Engineer: The target is a BsuPI domain-containing intracellular proteinase inhibitor protein from Micrococcaceae: MLSSTDKKNYASGEKPVLTLTVTNAGTVPCVLNVGTSQQEFTVTSGNDRVFSTTDCLAKPSDVNLEIAAGKSETAKFTWDRVRSTPGCSPVNAKPSPGTYVFTAKLGDVESNRSVFDLD

The starting design is a 70-residue minibinder: MRIVRFRLKNPDSPLSFNQLALFARKMLTGSGKSKNVKRDADGRLAAEVVFEDDDSVEEIEVDDEEILAA

A model of the two together, with the target as the first chain:
């Protein structure tokens, strides 16, 4: 399971596109639940937990994705460069310029870390 | 069983499975029992919502702009 970003550096106001790629390396079609009930995109900076797609998720859904043998499918999320907190409590701070890390989870599986810079 | 299936017109679309699945969820007002996504043999991604009422199948072709606007 592979995380990636569309750029390594984002200008002021430019929004990162966070991508999770799921690959079926097997020899037969596979089906897995990739819905918002299983999925989390997390942005961190050092020890600071900046944003998670689960913080304001009101109605988790299940989506069964079939992936053909040797093929990949993607999930893309455009991050508005905002902070969030668990339970969707209001947050009035914006992420500052600096270095950030994107990590994706699908069920109990965690992706690699994708590093990017915000101006 | 009633199946409503949204199929991308563009086989080379850069759209991801979650963008199509979200579109399908927004376009259908009932509580579907399952959402299934797969890429057809011609490369076109499709998302379907399954309801446990009537027996019918409907396929709706959508373009990328419709999905992005939703």
């Amino acid at each position: 399971m592979l995380s990636s970003t569309d750029k390594k550096n984002y200008a002021s106001g430019e929004k990162p596109v966070l991508t999770l790629t799921v690959t079926n390396a097997g020899t037969v079609p596979c089906v897995l639940n990739v819905g918002t009930s299983q999925q989390e995109f997390t942005v961190t900076s050092g020890n600071d937990r900046v944003f998670s797609t689960t913080d304001c998720l009101a109605k988790p859904s299940d989506v069964n994705l079939e992936i053909a043998a040797g093929k990949s499918e993607t999930a893309k999320f455009t991050w508005d460069r905002v902070r969030s907190t668990p339970g969707c409590s209001p947050v009035n701070a914006k992420p500052s310029p600096g270095t950030y890390v994107f990590t994706a989870k699908l069920g109990d599986v965690e992706s690699n870390r994708s590093v990017f810079d915000l101006d | 069983m009633r199946i409503v299936r949204f199929r991308l017109k563009n086989p080379d679309s850069p759209l991801s499975f979650n963008q199509l699945a979200l579109f399908a969820r927004k376009m259908l007002t009932g509580s579907g029992k399952s959402k299934n996504v797969k890429r057809d043999a011609d490369g076109r991604l499709a998302a379907e919502v399954v309801f446990e009422d009537d027996d019918s199948v409907e396929e709706i072709e959508v373009d990328d702009e419709e999905i992005l606007a939703a």

Where do they meet?

Analyst: The binder's second strand pairs with the target strand at Asn64 and Glu66. Its first helix and the preceding loop lie against target Glu73 to Lys76. All structures and binding effects here are computed, not measured.

Engineer: Binder Asn18 touches target Ala75 and hydrogen-bonds to target Lys76's backbone, while binder Arg39 forms a salt bridge with target Glu73. After Asn18 to Asp and Arg39 to His, is binding up, down or flat?

Analyst: Far down, as predicted, with no reliable pose. Asp lacks the amide's hydrogen-bond donor and His is short and mostly neutral, so either could be responsible.

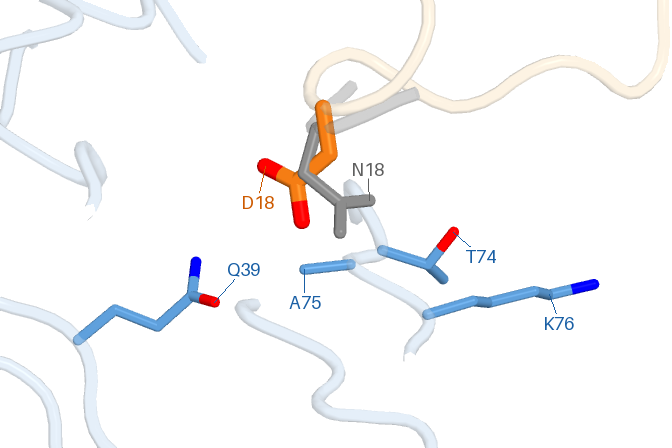
Binder Asn18 to Asp, old side chain gray and new orange, beside target Thr74, Ala75 and Lys76 in blue. These views use one predicted model apiece and draw its polar contacts as dashes; only those that persist from model to model count as bonds in the text.

Engineer: Binder Phe17 sits among target Val34, Leu65 and Glu73 to Ala75; binder Lys35 touches target Val63. Do Phe17 to Trp and Lys35 to Glu improve or spoil binding?

Analyst: Neither, the prediction suggests, so the start remains the current lead. Both positions keep their contacts, though binder Arg25 loses a hydrogen bond to target Lys59's backbone. The swaps may be neutral or cancel out.

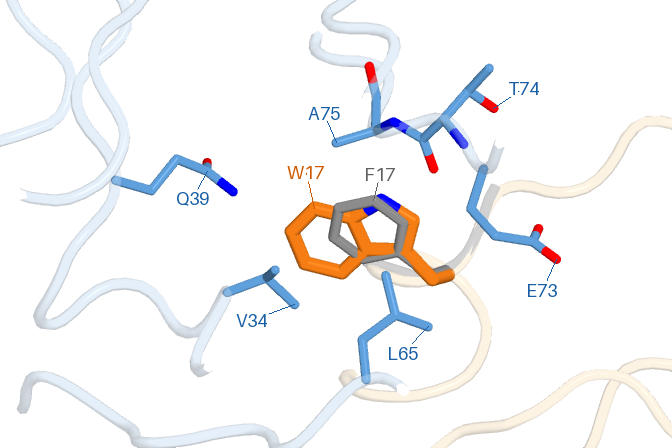
Binder Phe17 to Trp, with target Val34, Leu65 and Ala75.

Engineer: Binder Asn36 hydrogen-bonds to target Asn64, and binder Arg39 pairs with target Glu73. What happens with Asn36 to Lys and Arg39 to Met?

Analyst: Predicted binding gets much weaker, and placement becomes uncertain. Met cannot form the salt bridge, and Lys may fit the hydrogen bond poorly.

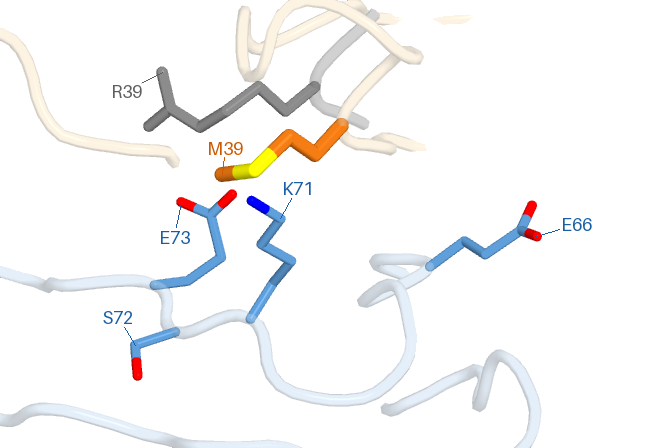
Binder Arg39 to Met, near target Glu66 and Glu73.

Engineer: Binder Ser16 lies along target Thr74 to Lys76, bonding to that lysine's backbone; binder Lys35 meets target Val63. Is binding gained or reduced with Ser16 to Pro and Lys35 to Thr?

Analyst: Gained, in the prediction, making this candidate the current lead. Pro16 rests on target Ala75 and Lys76, and Thr35 keeps the old contacts. Hydrogen bonds are actually lost, so contacts don't explain it. Perhaps proline stiffens the loop, or threonine steadies the strand.

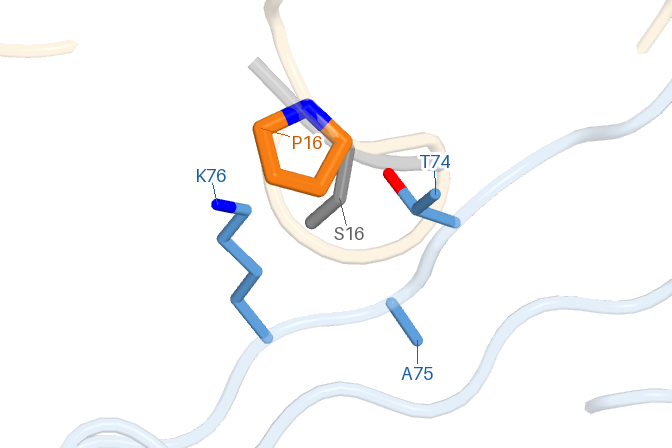
Binder Ser16 to Pro, beside target Thr74, Ala75 and Lys76.

Engineer: Binder Phe17 contacts the target patch around Val34 and Leu65; binder Ile67, in the second helix, has no lasting contact. Does Phe17 to Trp with Ile67 to Val outperform the current lead?

Analyst: It is predicted to, and both swaps carry forward. Trp17 additionally reaches target Leu20 and Val22, while binder Val67 stays uninvolved. The larger ring plausibly buries more nonpolar surface, but it gained nothing alongside binder Glu35, so context seems to matter.

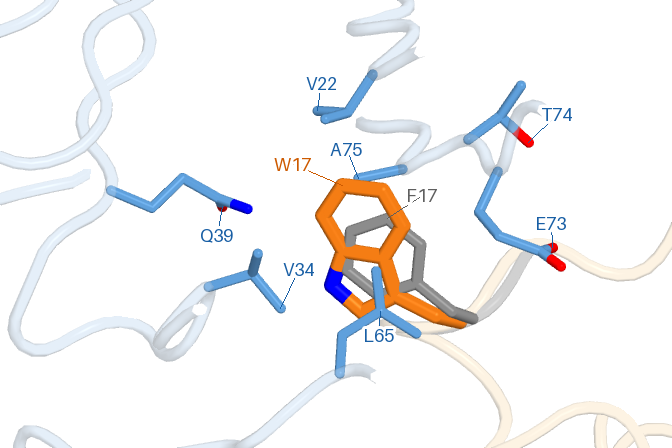
Binder Phe17 to Trp, with target Val22, Val34 and Leu65.

Engineer: Binder Ser34 grazes target Asn64, and binder Asn36 hydrogen-bonds to it. What's the effect of Ser34 to Asn and Asn36 to Asp?

Analyst: Negative, as modelled. Both contacts persist, but binder Thr35 loses its packing against target Val63. An added acid may be unwelcome near target Asp62.

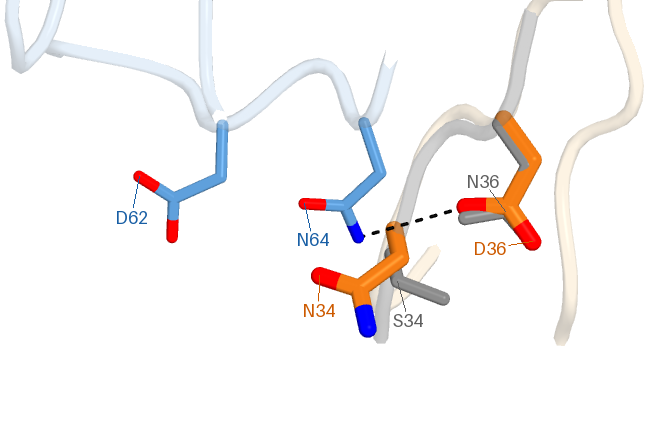
Binder Asn36 to Asp and Ser34 to Asn, near target Asp62 and Asn64.

Engineer: Binder Pro16 lies along target Thr74 to Lys76 in the current lead, and binder Arg39 pairs with target Glu73. Up, down or flat after Pro16 to Glu and Arg39 to His?

Analyst: Sharply down in the prediction, without a dependable pose. A looser loop, a missing salt bridge or both could explain it.

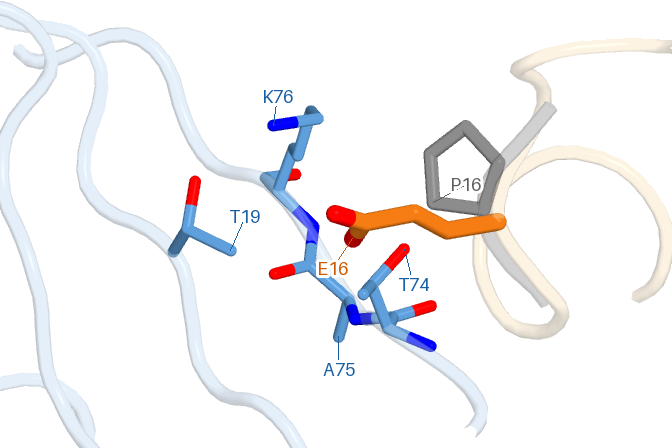
Binder Pro16 to Glu, laid onto the earlier design's pose, beside target Thr74, Ala75 and Lys76.

Engineer: Binder Pro16 touches that same stretch, and binder Trp17 covers the target's nonpolar patch. Do Pro16 to Gln and Trp17 to Asn improve or spoil binding?

Analyst: They are expected to spoil it badly. The binder shifts: its Gln16 only skims the surface, and its Asn17 packs against just target Leu65 and Glu73. New hydrogen bonds form, but apparently cannot replace the lost packing.

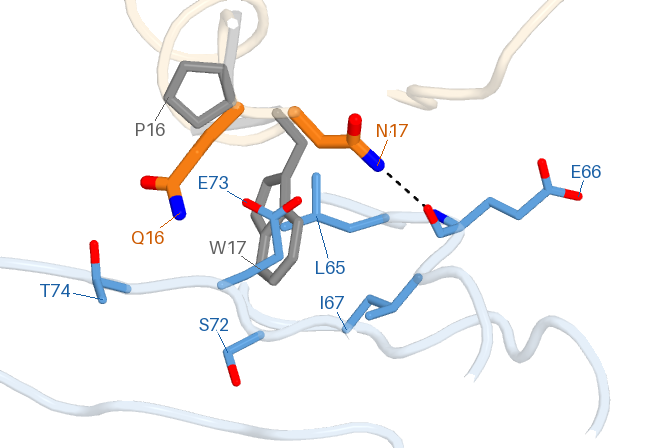
Binder Trp17 to Asn and Pro16 to Gln, the old binder laid onto the new pose, near target Leu65, Glu66 and Glu73.

Engineer: Binder Asn18 bonds to target Lys76's backbone; binder Thr35 touches target Val63 and pairs with target Asn64. What happens with Asn18 to Met and Thr35 to Val?

Analyst: Computed binding weakens greatly, with no settled pose. Valine resembles threonine in shape, so losing the amide is the likelier cause, though it isn't isolated.

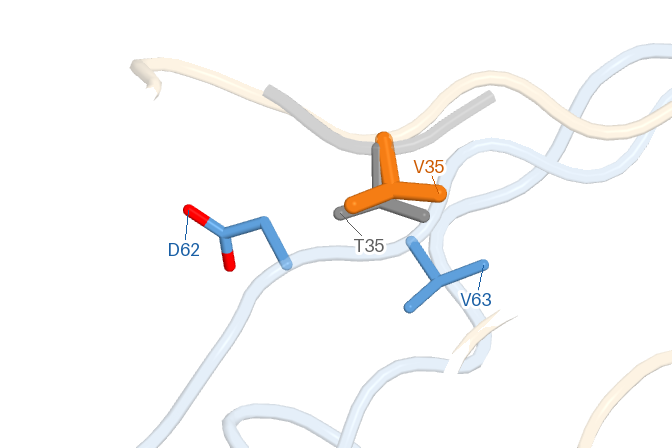
Binder Thr35 to Val, beside target Asp62 and Val63.

Engineer: Binder Arg25 now leans on target Ser61, and binder Val37 on target Val63 and Leu65. Is binding gained or reduced with Arg25 to Ser and Val37 to Ser?

Analyst: Greatly reduced, by prediction. Ser25 makes no lasting contact. Ser37 keeps the strand pairing and target Leu65, but both it and binder Ala21 lose target Val63. Thinner nonpolar packing probably contributes.

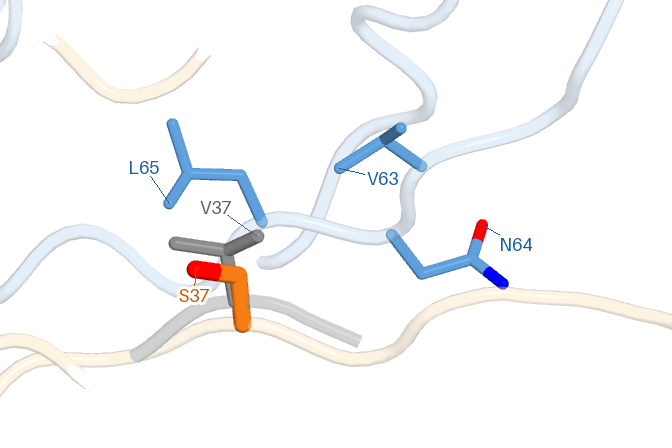
Binder Val37 to Ser, with target Val63, Asn64 and Leu65.

Engineer: Binder Asn18 holds target Lys76's backbone, and binder Lys38 lies against target Glu66. Does Asn18 to Lys with Lys38 to Arg outperform the current lead?

Analyst: No, it is predicted to underperform severely, with placement unresolved. Arg38 preserves the charge, so suspicion falls on Lys18, a long cation replacing a short amide near a target lysine.

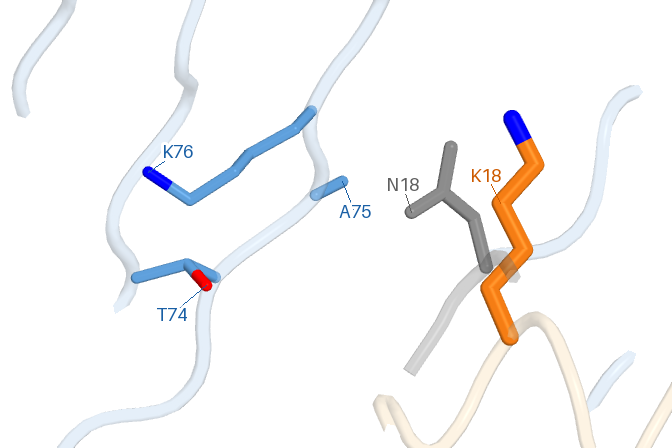
Binder Asn18 to Lys, beside target Thr74, Ala75 and Lys76.

Engineer: What's the effect of binder Asn18 to Glu and Arg39 to Met, replacing the partners of target Lys76 and Glu73?

Analyst: Strongly negative, as computed, and no trustworthy pose emerges. Charged Glu cannot donate a side-chain hydrogen bond and Met is uncharged, so both polar links probably disappear.

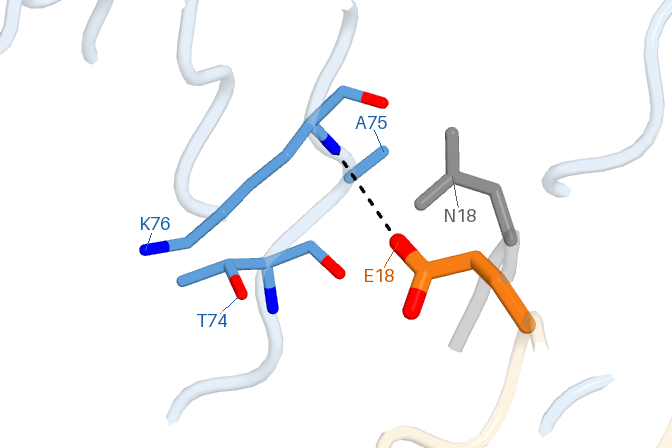
Binder Asn18 to Glu, beside target Thr74, Ala75 and Lys76.

Engineer: Binder Trp17 and Val37 both press on target Leu65. Up, down or flat after Trp17 to Phe and Val37 to Tyr?

Analyst: Predicted far down, with no clear docking position. Phe17 was accommodated in the starting design, which suggests that bulky tyrosine crowds the paired strands.

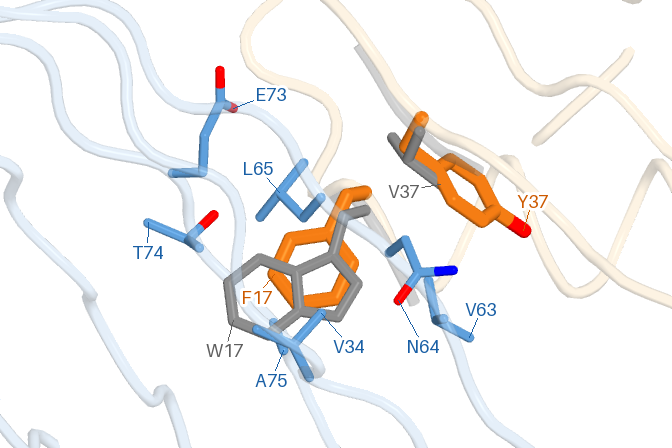
Binder Trp17 to Phe and Val37 to Tyr, with target Val34, Val63 and Leu65.

Engineer: Binder Pro16 meets target Thr74 to Lys76, and binder Ala21, in the first helix, meets target Val63. Do Pro16 to Arg and Ala21 to Val improve or spoil binding?

Analyst: They spoil modelled binding considerably. Arg16 puts positive charge near target Lys76. Val21 keeps its contact, but binder Trp17 loses target Val22 and its backbone bond to target Thr74. Repulsion or added bulk may unseat the helix.

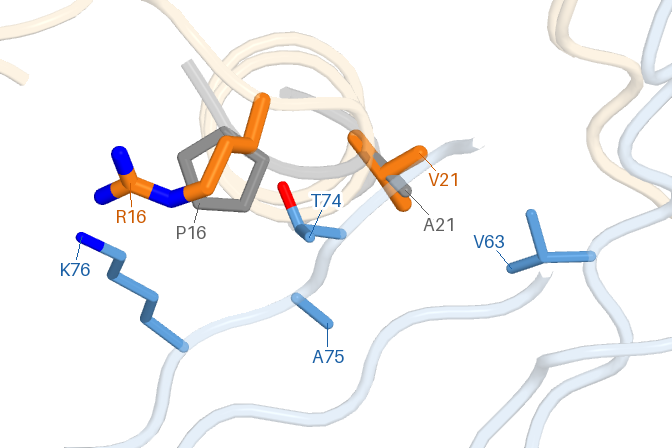
Binder Pro16 to Arg and Ala21 to Val, with target Val63, Thr74 and Lys76.

Engineer: Binder Arg25 touches target Ser61; binder Glu52, in a loop, has no stable contact. What happens with Arg25 to Gln and Glu52 to Pro?

Analyst: Predicted binding improves, and this candidate becomes the current lead. Gln25 only brushes target Ser61 to Val63 and binder Pro52 stays uninvolved, so contacts offer no explanation. Proline might stabilize the binder's own loop.

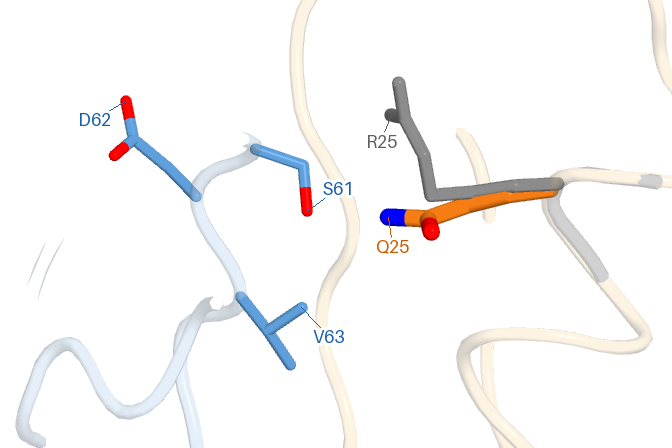
Binder Arg25 to Gln, near target Ser61, Asp62 and Val63.

Engineer: Binder Gln25 skims that target loop, and binder Thr35 rests on target Val63. Is binding gained or reduced with Gln25 to Lys and Thr35 to Ser?

Analyst: Reduced, in the prediction. Lys25 hardly reaches target Ser61. Ser35 adds a backbone bond to target Asp62 but loses the packing, suggesting that threonine's methyl group is useful.

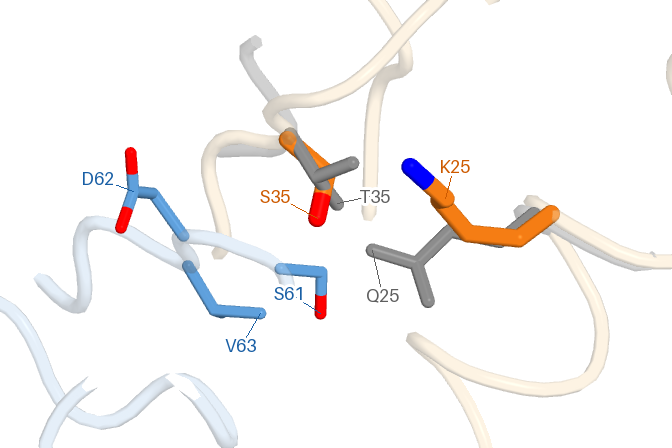
Binder Thr35 to Ser and Gln25 to Lys, near target Ser61, Asp62 and Val63.

Engineer: Which design is best overall?

Analyst: The binder carrying Pro16, Trp17, Gln25, Thr35, Pro52 and Val67, with a confidently modelled interface and far better predicted binding than the start: MRIVRFRLKNPDSPLPWNQLALFAQKMLTGSGKSTNVKRDADGRLAAEVVFPDDDSVEEIEVDDEEVLAA

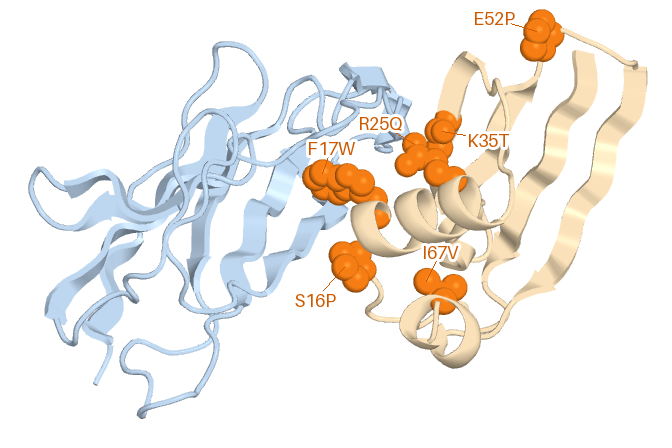
The final complex, target pale blue and binder pale orange, with side chains that differ from the start as orange spheres.

Engineer: What does this target want from a binder?

Analyst: The predictions favor a large aromatic at binder position 17, against target Val22, Val34 and Leu65, flanked by proline at 16 and asparagine at 18 for the bond to target Lys76's backbone. They favor compact side chains, binder Ala21, Thr35 and Val37, over target Val63 and Leu65. Along the paired strand, they favor keeping binder Asn36, Lys38 and Arg39 facing target Asn64, Glu66 and Glu73, respectively.

The swaps come in pairs, so individual roles remain inferences, but every candidate replacing binder Asn18 or Arg39 loses a reliable pose. The predictions also discourage charge at binder positions 16 and 36, a small polar residue at 17, added bulk at 21 or 37, and serine at 35 or 37.